Designing a nanobody against an MxaD family protein

Target, an MxaD family protein: MRLNDPVADIRRSRAIAADPQKIWDVLADFGAISSWADVIDHSCLLDHGAAGGTVGTSRRVQLGRTTLVERITDFDPPHTLAYDVEGLPPLVRRLHNSWTLRPIARGLTEVTLTSAVTVGSNPLQRIAERVFVRVSATRLDRLLACLARELEGHCV

Starting nanobody, numbered sequentially like the target: QVQLQESGGGLVQAGGSLRLSCAASGTTDGIQYGGWYRQAPGKERELVAGIFSDGYTNYADSVKGRFTISRDNAKNTVYLQMNSLKPEDTAVYYCAVVRLSTSPNGPSKFYWGQGTQVTVSS

Co-folded model of the target and the binder:
Amino acid sequence: MRLNDPVADIRRSRAIAADPQKIWDVLADFGAISSWADVIDHSCLLDHGAAGGTVGTSRRVQLGRTTLVERITDFDPPHTLAYDVEGLPPLVRRLHNSWTLRPIARGLTEVTLTSAVTVGSNPLQRIAERVFVRVSATRLDRLLACLARELEGHCV
Amino acid sequence: QVQLQESGGGLVQAGGSLRLSCAASGTTDGIQYGGWYRQAPGKERELVAGIFSDGYTNYADSVKGRFTISRDNAKNTVYLQMNSLKPEDTAVYYCAVVRLSTSPNGPSKFYWGQGTQVTVSS
């Protein structure tokens, strides 16, 4: 790691009552994230790879007044889906998200969402990274809960 | 680390009831899932029932209406009330617990019990 490109990451996990393939089918429908993630106002595919959902495929995601583009970097069904977030302020050099599915038992899968950010190295940027880690845990947990709701029918 | 103690198994006549308990001790903050699986001789381990920290429960079709999963958060214990038992319910029952890390980057852990035998005689 370069001295002026520190990385902060956070990993959250949730057990979901579904086999990996069912969870994968929801995640791999890349443009449809707004249909199950209630914090996302709108989403759609922008570019297609050779077979939708392949590396280089991108989606537009609308969060209030903020528009983001997310581009697939890793696609390993039914285990790993990862993407980079584009359109961030220049202070953020990279934001990378990764979903990983690990079978625990039949009908029970551990879903892990990892979010990693790279910013500059000055003291304010290090504070921003620490704030990112603290606030992102709640955001990642909310996304995991939304995914679980989609697969399990609804919250009780 | 989490230690699991299963209890409540045994021999029972068909139509009877048993209550299984799975008590977790050690570092029990962050338990997100507690559940029961079972394995009969010559068969694969199958889900019986599970309960999540948000209250969601699920059951195998073969036990719906007869078995009830519950938890006591103060005791870190998951219970399986098994009513109207049938010979087909004979199996080793395994407790399963998922503990999520309380740290932002800490690992989640999965724990299996040693198993408790349930035998239902006709």
């Amino acid at each position: 790691m370069r001295l002026n490109d520190p990385v902060a990451d956070i990993r959250r996990s949730r057990a979901i009552a579904a086999d990996p393939q069912k969870i994968w089918d929801v995640l791999a429908d890349f443009g449809a994230i707004s249909s199950w993630a209630d914090v996302i106002d709108h989403s759609c595919l922008l570019d297609h790879g050779a077979a939708g959902g392949t590396v280089g495929t991108s989606r537009r995601v609308q969060l209030g007044r903020t528009t983001l583009v997310e581009r697939i970097t890793d696609f390993d069904p039914p285990h790993t889906l990862a993407y980079d977030v584009e359109g961030l302020p220049p202070l953020v050099r990279r934001l990378h998200n990764s979903w990983t599915l690990r079978p625990i038992a039949r009908g029970l899968t551990e879903v892990t969402l990892t979010s990693a950010v790279t910013v500059g190295s000055n003291p304010l940027q290090r504070i921003a990274e620490r704030v990112f880690v603290r606030v992102s845990a709640t955001r990642l947990d909310r996304l995991l809960a939304c995914l679980a709701r989609e697969l399990e029918g609804h919250c009780v | 680390q989490v230690q699991l103690q299963e209890s409540g198994g045994g021999l029972v006549q068909a139509g009877g009831s048993l209550r299984l308990s799975c008590a977790a001790s050690g570092t029990t903050d962050g338990i997100q899932y507690g559940g029961w699986y079972r394995q009969a001789p010559g068969k694969e381990r199958e889900l019986v029932a599970g309960i999540f920290s948000d209250g969601y429960t699920n059951y195998a079709d073969s036990v719906k209406g007869r078995f009830t999963i519950s938890r006591d958060n103060a005791k870190n214990t998951v219970y399986l009330q098994m009513n109207s038992l049938k010979p087909e319910d004979t199996a080793v029952y395994y407790c399963a617990v998922v503990r999520l890390s309380t740290s932002p980057n800490g690992p989640s852990k999965f724990y299996w019990g040693q198993g408790t035998q349930v035998t239902v005689s006709s």

All structures and binding outcomes here are computed predictions rather than measurements.

1. In the binder's CDR3, Leu100 rests against target Ser13 and Arg14, and Phe110 against target Ile104. Is binding preserved in the variant with p.Leu100Lys and p.Phe110Leu? No, it is predicted to be reduced, so the starting design remains the template, the best design so far. Leu110 still meets Ile104, but Lys100 finds no lasting partner, and binder Gln32 loses its hydrogen bond to the backbone of target Ala15. These losses may explain the decline, though neither swap is tested alone.

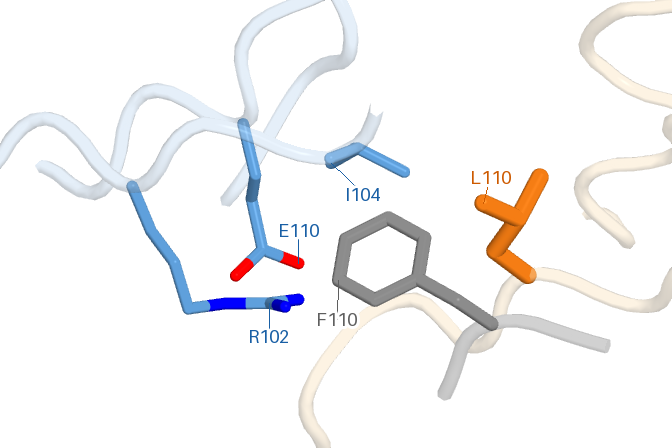
The p.Phe110Leu swap, with the old side chain gray, the new one orange, and target Arg102, Ile104 and Glu110 blue. Each close-up shows one of several predicted models, with close polar atoms joined by dashes; some don't hold up in repeat predictions, and the text doesn't count them.

2. Binder Tyr56, in CDR2, lies against target Glu152. Gain, loss or no change from p.Tyr56Gly? A large predicted loss, and the template stays. The variant cannot be placed reliably on the target. Glycine removes the side chain and loosens the backbone, either of which could unsettle this loop.

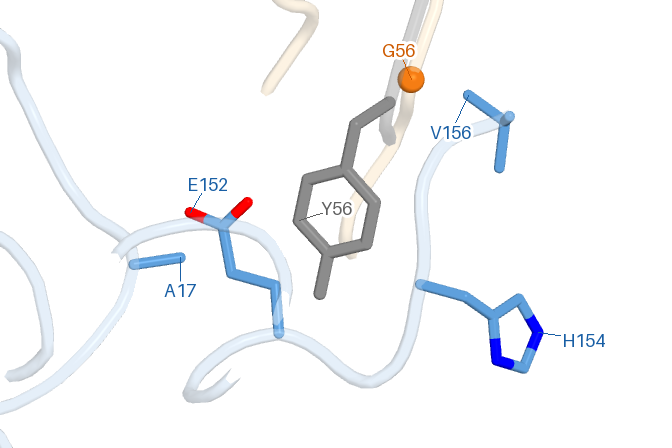
The p.Tyr56Gly variant laid onto the earlier pose, near target Ala17, Glu152 and His154.

3. Binder Ser108, in CDR3, hydrogen-bonds to target Glu110, while binder Leu100 covers target Ser13 and Arg14. If you tried p.Leu100Arg with p.Ser108Ala, what would you anticipate? A steep decline in predicted binding, so neither is kept. No convincing complex emerges. Alanine lacks the hydroxyl that bonds to Glu110, and arginine could be repelled by Arg14, so either swap might be responsible.

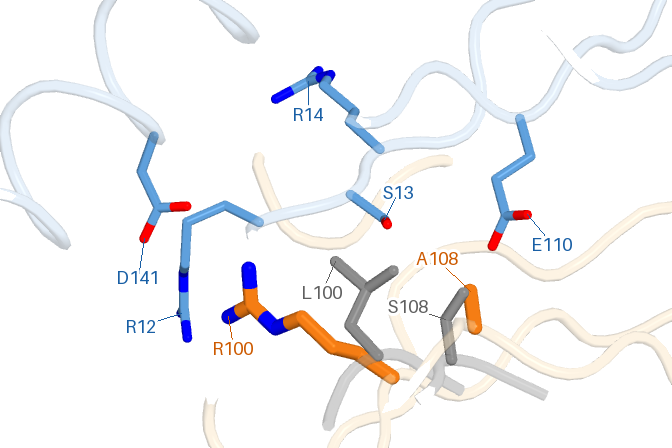
The p.Ser108Ala and p.Leu100Arg swaps, with target Ser13, Arg14 and Glu110.

4. In CDR2, binder Phe52 sits on target Ala15, Ala17 and Leu108, and binder Tyr56 on target Glu152. Does binding survive p.Phe52Tyr with p.Tyr56Asn? It is predicted to weaken, and the template stands. Tyr52 meets target Arg14 and hydrogen-bonds to Glu152 and the Ala15 backbone, but leaves Ala17 and Leu108. Asn56 only grazes Arg14. The new polar bonds may not repay the lost nonpolar packing.

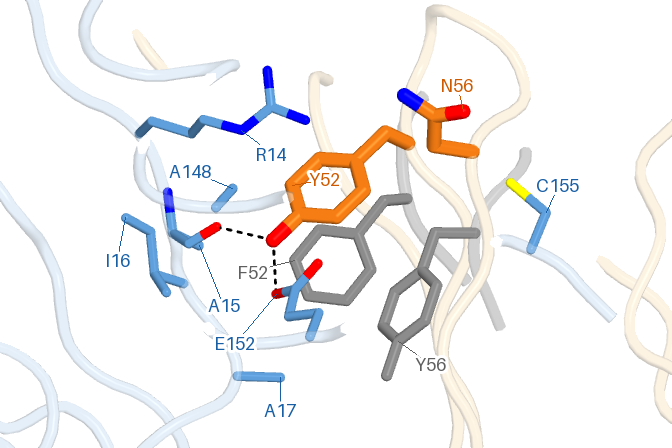
The p.Phe52Tyr and p.Tyr56Asn swaps, with target Arg14, Ala15, Ala17 and Glu152.

5. Binder Tyr33, in CDR1, touches target Leu108, and binder Phe110 touches target Ile104. Gain, loss or no change from p.Tyr33Phe with p.Phe110Leu? A predicted gain, and this variant becomes the template. Both residues keep their partners while the nanobody shifts. Binder Gln32, Phe52 and Tyr56 now reach target Arg14, Ile16 and Arg149 respectively, and binder Pro104 leaves target Ile10. Slightly smaller hydrophobic side chains may let the surfaces settle together, but the credit belongs to the pair.

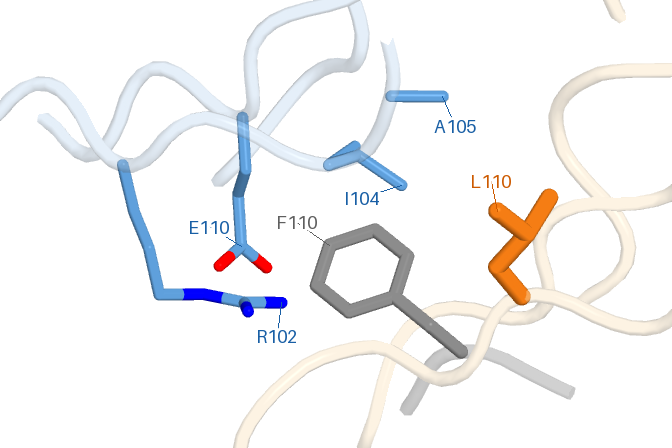
The p.Phe110Leu swap, with target Arg102, Ile104, Ala105 and Glu110.

6. Binder Phe52 now contacts target Ala15, Ile16, Ala17 and Glu152, and binder Leu110 contacts target Ile104. Is binding preserved with p.Phe52Leu and p.Leu110Phe? No, it is predicted to fall sharply, and both are dropped. The binding position becomes uncertain. Leucine may cover the patch less well than a flat ring, and the restored bulk at 110 may also interfere.

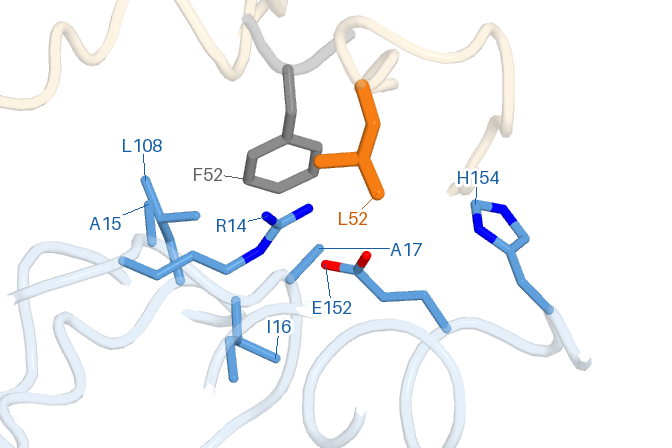
The p.Phe52Leu swap, with target Ala15, Ile16, Ala17 and Glu152.

7. Binder Phe52 still spans target Ala15 to Ala17 and touches target Glu152. What would you expect from p.Phe52Glu alone? A large decline in modelled binding, leaving the template unchanged. No dependable pose is found. Glutamate would bring a negative charge onto a largely nonpolar patch beside Glu152, probably adding repulsion to the cost of shedding water.

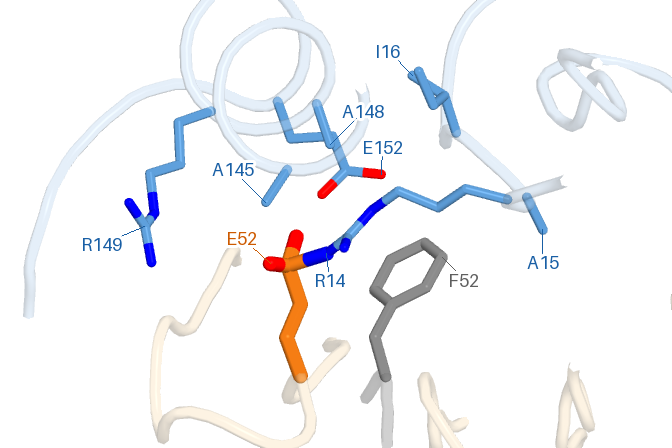
The p.Phe52Glu swap, with target Arg14, Ala15, Ile16 and Glu152.

8. Binder Gln32, in CDR1, hydrogen-bonds to the target backbone at Ser13 and Ala15 and leans on target Arg14. Gain, loss or no change from p.Gln32Glu? A computed gain, and the swap joins the template. Glu32 keeps the Ala15 bond, though not the Ser13 one, and lies against Arg14 and Ala15. Binder Tyr56 trades its contact with target Arg149 for a hydrogen bond to the backbone of target Glu152. A similarly shaped but negative side chain plausibly suits the neighbourhood of Arg14, although no salt bridge appears.

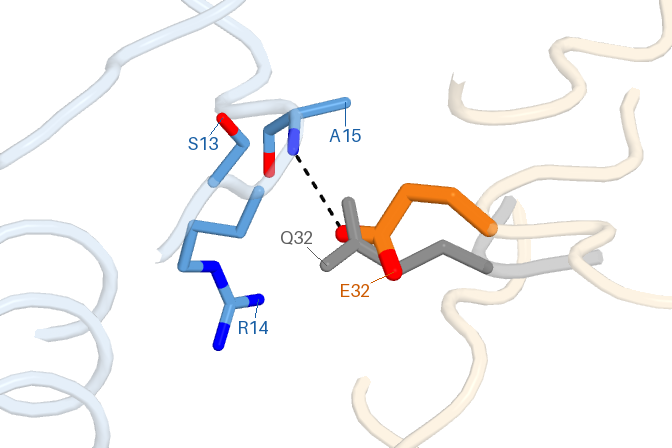
The p.Gln32Glu swap, with target Ser13, Arg14 and Ala15.

9. Binder Asp54, in CDR2, forms a salt bridge with target Arg14. If you tried p.Asp54Tyr, what would you anticipate? A marked predicted decline, so aspartate stays. Tyr54 rests on Arg14 and hydrogen-bonds to target Glu152, but the charge pairing is gone. Binder Glu32, Phe52 and Asn58 also lose their packing against target Arg14, Ile16 and Ala17 respectively. The salt bridge seems to hold neighbouring contacts in place.

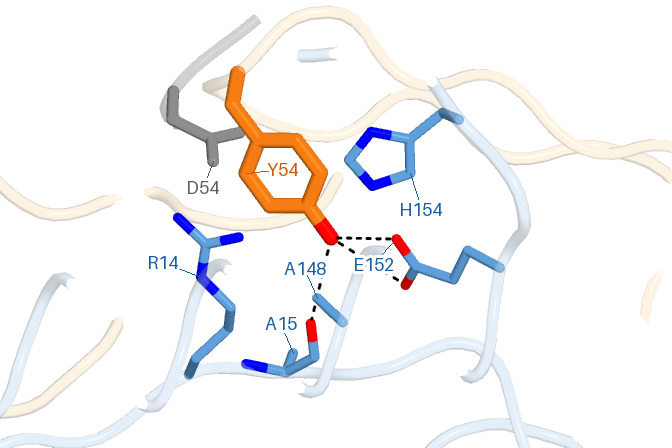
The p.Asp54Tyr swap, with target Arg14, Ala15 and Glu152.

10. Binder Phe33 nestles against target Leu108. Is binding preserved in the p.Phe33Trp variant? No, it is predicted to be much reduced, and the swap is discarded. The variant has no well-defined place on the target. Tryptophan is also aromatic, but its double ring may be too large for this spot.

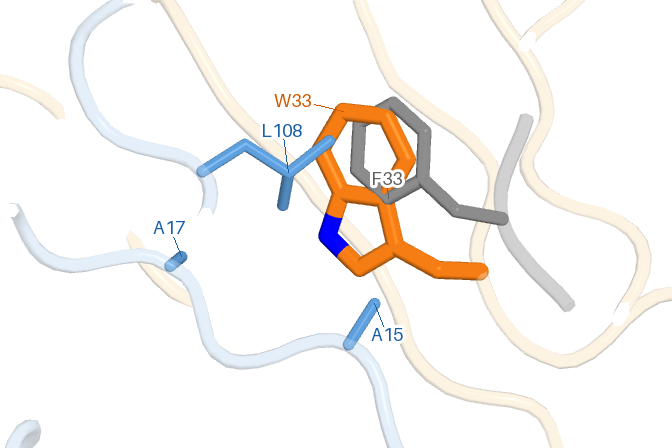
The p.Phe33Trp swap, with target Ala15, Ala17 and Leu108.

11. Binder Phe33 touches target Leu108, while binder Leu100 now only brushes target Ser13 and Glu110. Gain, loss or no change from p.Phe33Tyr with p.Leu100Ile? A large modelled loss, and the template holds. The nanobody docks differently, with Tyr33 on target Pro123, Arg126 and Ile127 and Ile100 without a regular partner. Tyrosine at 33 fitted the original site in the starting design, so its hydroxyl alone is an incomplete explanation. The branching of isoleucine near the backbone might also alter CDR3.

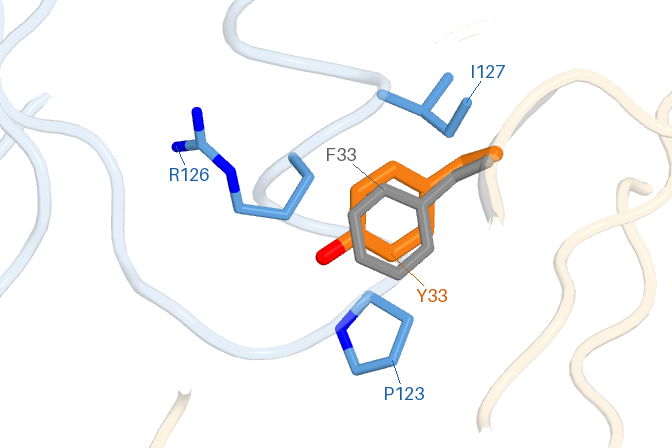
The p.Phe33Tyr swap, with the old binder laid onto the new pose beside target Pro123, Arg126 and Ile127.

12. Binder Asn58, in CDR2, lies on target Ala17, and binder Phe33 on target Leu108. What would you anticipate from p.Phe33Ile with p.Asn58Met? A severe drop in predicted binding, so neither goes forward. The complex is too uncertain for its contacts to be read. Isoleucine may fill the ring's space poorly, or the longer methionine may crowd Ala17.

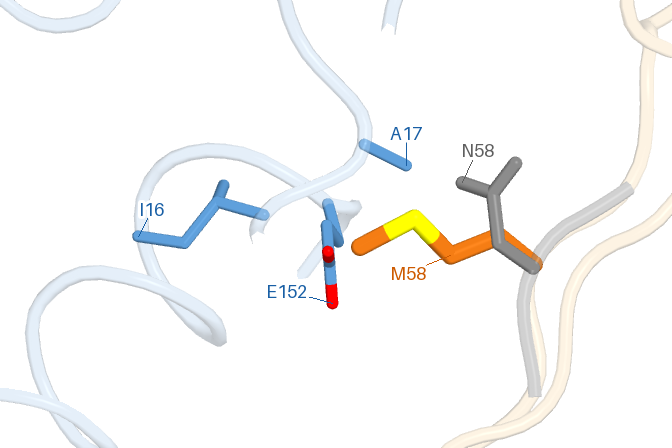
The p.Asn58Met swap laid onto the earlier pose, near target Ile16, Ala17 and Glu152.

13. Take binder Phe33 and Asn58 again, on target Leu108 and Ala17. Is binding preserved with p.Phe33Leu and p.Asn58Tyr? No, it is computed to be far weaker, and the template remains. Leu33 keeps Leu108, Tyr58 reaches Ala17 and target Glu152, and binder Leu47 also meets Ala17. Yet binder Phe52 loses Ala17 and Leu108, and binder Tyr56 loses its bond to the Glu152 backbone. The added contacts may come at the expense of more valuable ones.

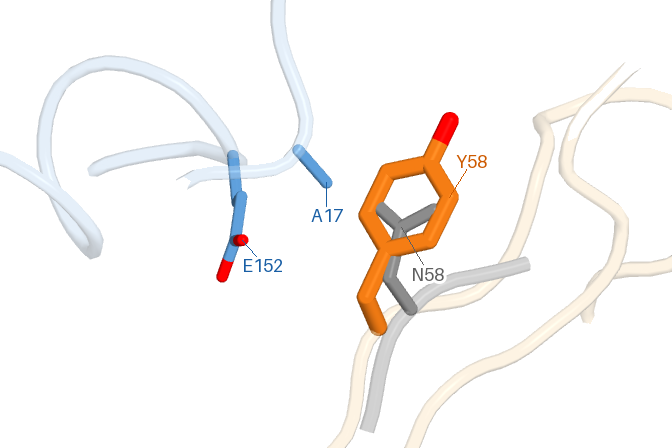
The p.Asn58Tyr swap, with target Ala17 and Glu152.

14. Binder Phe52 covers target Ala15 to Ala17, Leu108 and Glu152, whereas binder Ser101, in CDR3, has no consistent contact. Gain, loss or no change from p.Phe52Tyr with p.Ser101Arg? A heavy predicted loss, and both are set aside. Tyr52 hydrogen-bonds to Glu152 and the Ala17 backbone but again gives up packing against Ala17 and Leu108. Arg101 comes close to target Arg11, and binder Glu32 and Tyr37 lose packing too. Repulsion between the arginines and a displaced ring could both contribute.

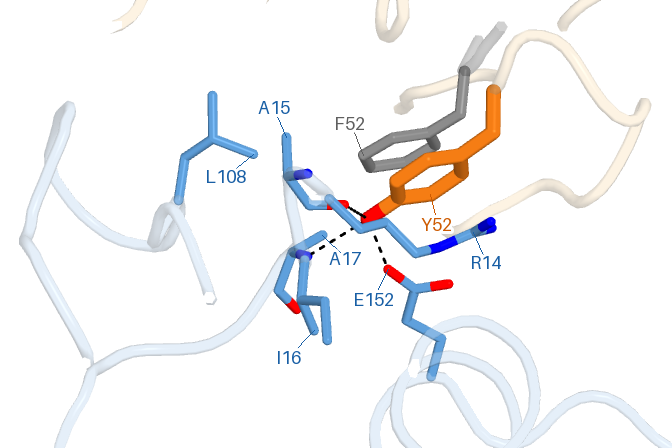
The p.Phe52Tyr swap, with target Ala15, Ala17, Leu108 and Glu152.

15. Binder Glu32 engages target Arg14 and Ala15, and binder Tyr56 lies on target Glu152 and bonds to its backbone. If you tried p.Glu32Tyr with p.Tyr56Lys, what would you expect? A large predicted decline, so the template is retained. The nanobody adopts another pose, with Tyr32 on target Leu108 and Lys56 making no stable contact. Losing the hydrogen bonds that Glu32 and Tyr56 make to the target backbone may release the original orientation.

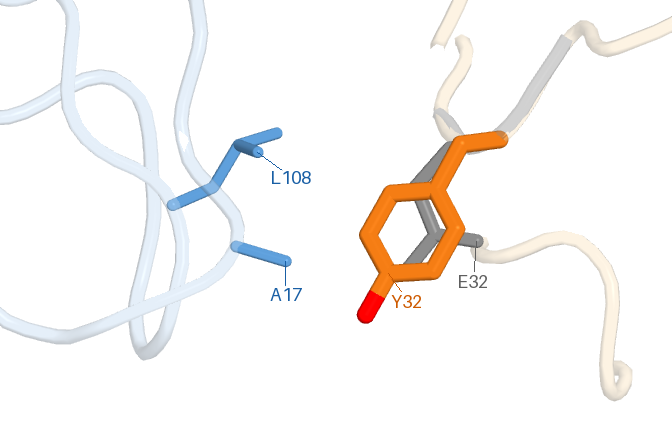
The p.Glu32Tyr swap, with the old binder laid onto the new pose beside target Ala17 and Leu108.

16. Binder Gly34, in CDR1, has no persistent target contact, and binder Leu100 just skims target Ser13 and Glu110. Is binding preserved with p.Gly34Met and p.Leu100Lys? Preserved and improved in the prediction, making this the new template. Lys100 hydrogen-bonds to the Ser13 backbone. Met34 does not engage the target, so contacts cannot explain any part it plays. Lysine found no partner in the first variant, which suggests that its usefulness depends on the surrounding residues.

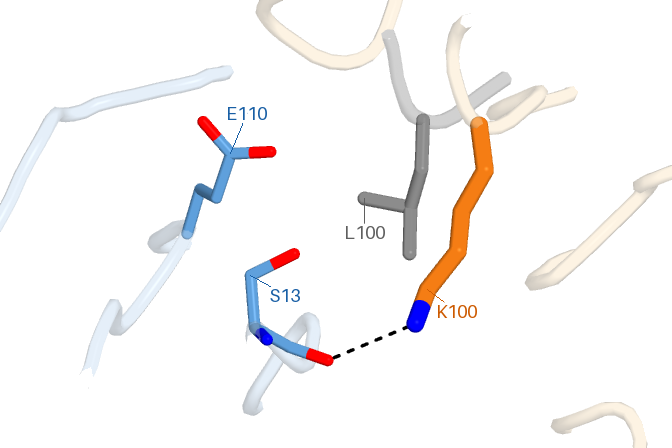
The p.Leu100Lys swap, with target Ser13 and Glu110.

17. Binder Asn105, in CDR3, rests against target Arg11. Gain, loss or no change from p.Asn105Trp? Essentially no predicted change, and the template keeps asparagine. Trp105 spreads over target Asp9, Arg11 and Thr114, but this polar surface probably offers little reward for a large hydrophobic ring.

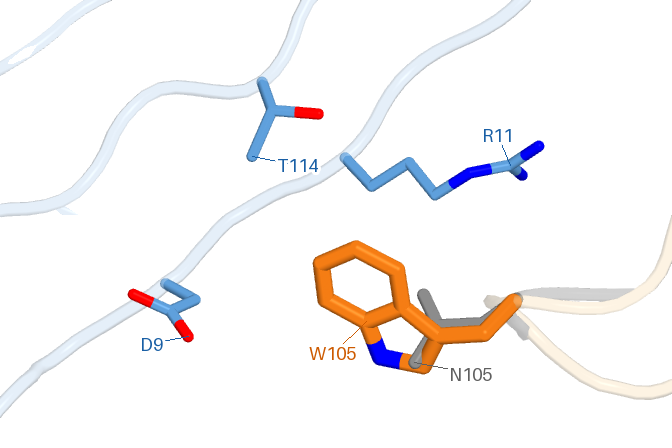
The p.Asn105Trp swap, with target Asp9, Arg11 and Thr114.

18. Binder Tyr56 now lies against target His154, and its CDR2 neighbour Thr57 has no regular target partner. What would you anticipate from p.Tyr56Arg with p.Thr57Leu? A predicted improvement, and both enter the template. Arg56 forms a salt bridge with target Glu152, hydrogen-bonds to the backbone of target Ala15, and runs along target Arg14 and Ala148. Leu57 only grazes target Cys155. The arginine's bonds plausibly outweigh the like charge of Arg14 and binder Phe52's lost contact with target Ile16 and Glu152, though neither swap is tested separately.

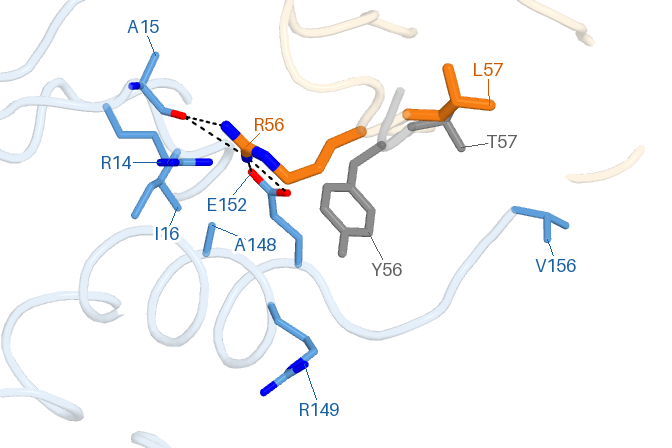
The p.Tyr56Arg and p.Thr57Leu swaps, with target Arg14, Ala15, Ala148 and Glu152.

This last variant is the best overall and is predicted to bind far better than the starting nanobody, with a confidently modelled interface. It carries p.Gln32Glu, p.Tyr33Phe, p.Gly34Met, p.Tyr56Arg, p.Thr57Leu, p.Leu100Lys and p.Phe110Leu.

Final sequence: QVQLQESGGGLVQAGGSLRLSCAASGTTDGIEFMGWYRQAPGKERELVAGIFSDGRLNYADSVKGRFTISRDNAKNTVYLQMNSLKPEDTAVYYCAVVRKSTSPNGPSKLYWGQGTQVTVSS

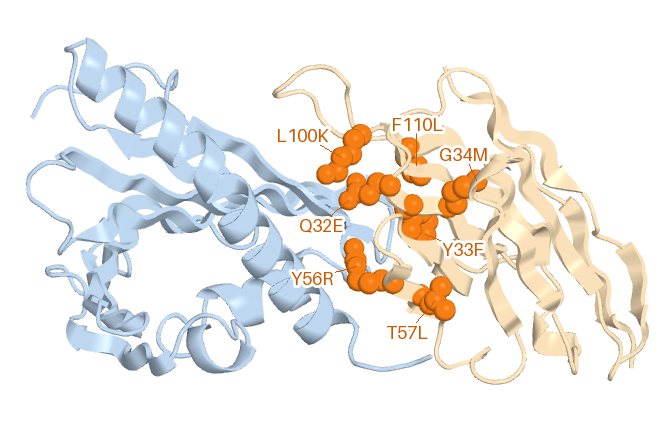
The whole final complex, with the target pale blue, the binder pale orange and the side chains that differ from the start as orange spheres.

So what does this target want from a binder? On its nonpolar patch of Ala15, Ala17 and Leu108, the predictions favor phenylalanine at binder positions 33 and 52. Every variant that replaces either phenylalanine fares worse, though only Trp33 and Glu52 are tested alone. Target Ile104 and Ala105 also take hydrophobic cover, supplied by binder Val98, Leu110, Tyr37 and Trp112.

Around that core, the predictions favor matched charges and hydrogen bonds. Acidic side chains at binder 32 and 54 suit the target strand carrying Arg14 and Ala15. In the company of their partner swaps, so do long basic ones at binder 56 and 100, where arginine pairs with target Glu152 and lysine reaches the backbone of target Ser13. The final model also joins binder Ser108 to target Glu110 and binder Glu44 to target Arg106, although neither link is tested alone.

The predictions argue against breaking binder Asp54's salt bridge, putting glycine at binder 56 or an acid at 52, enlarging the ring at 33, and possibly placing an unpaired positive charge beside target Arg11. Extra contact is not enough in itself: it brings no predicted benefit at binder 105, and it accompanies losses when binder Phe52 is drawn off its nonpolar patch.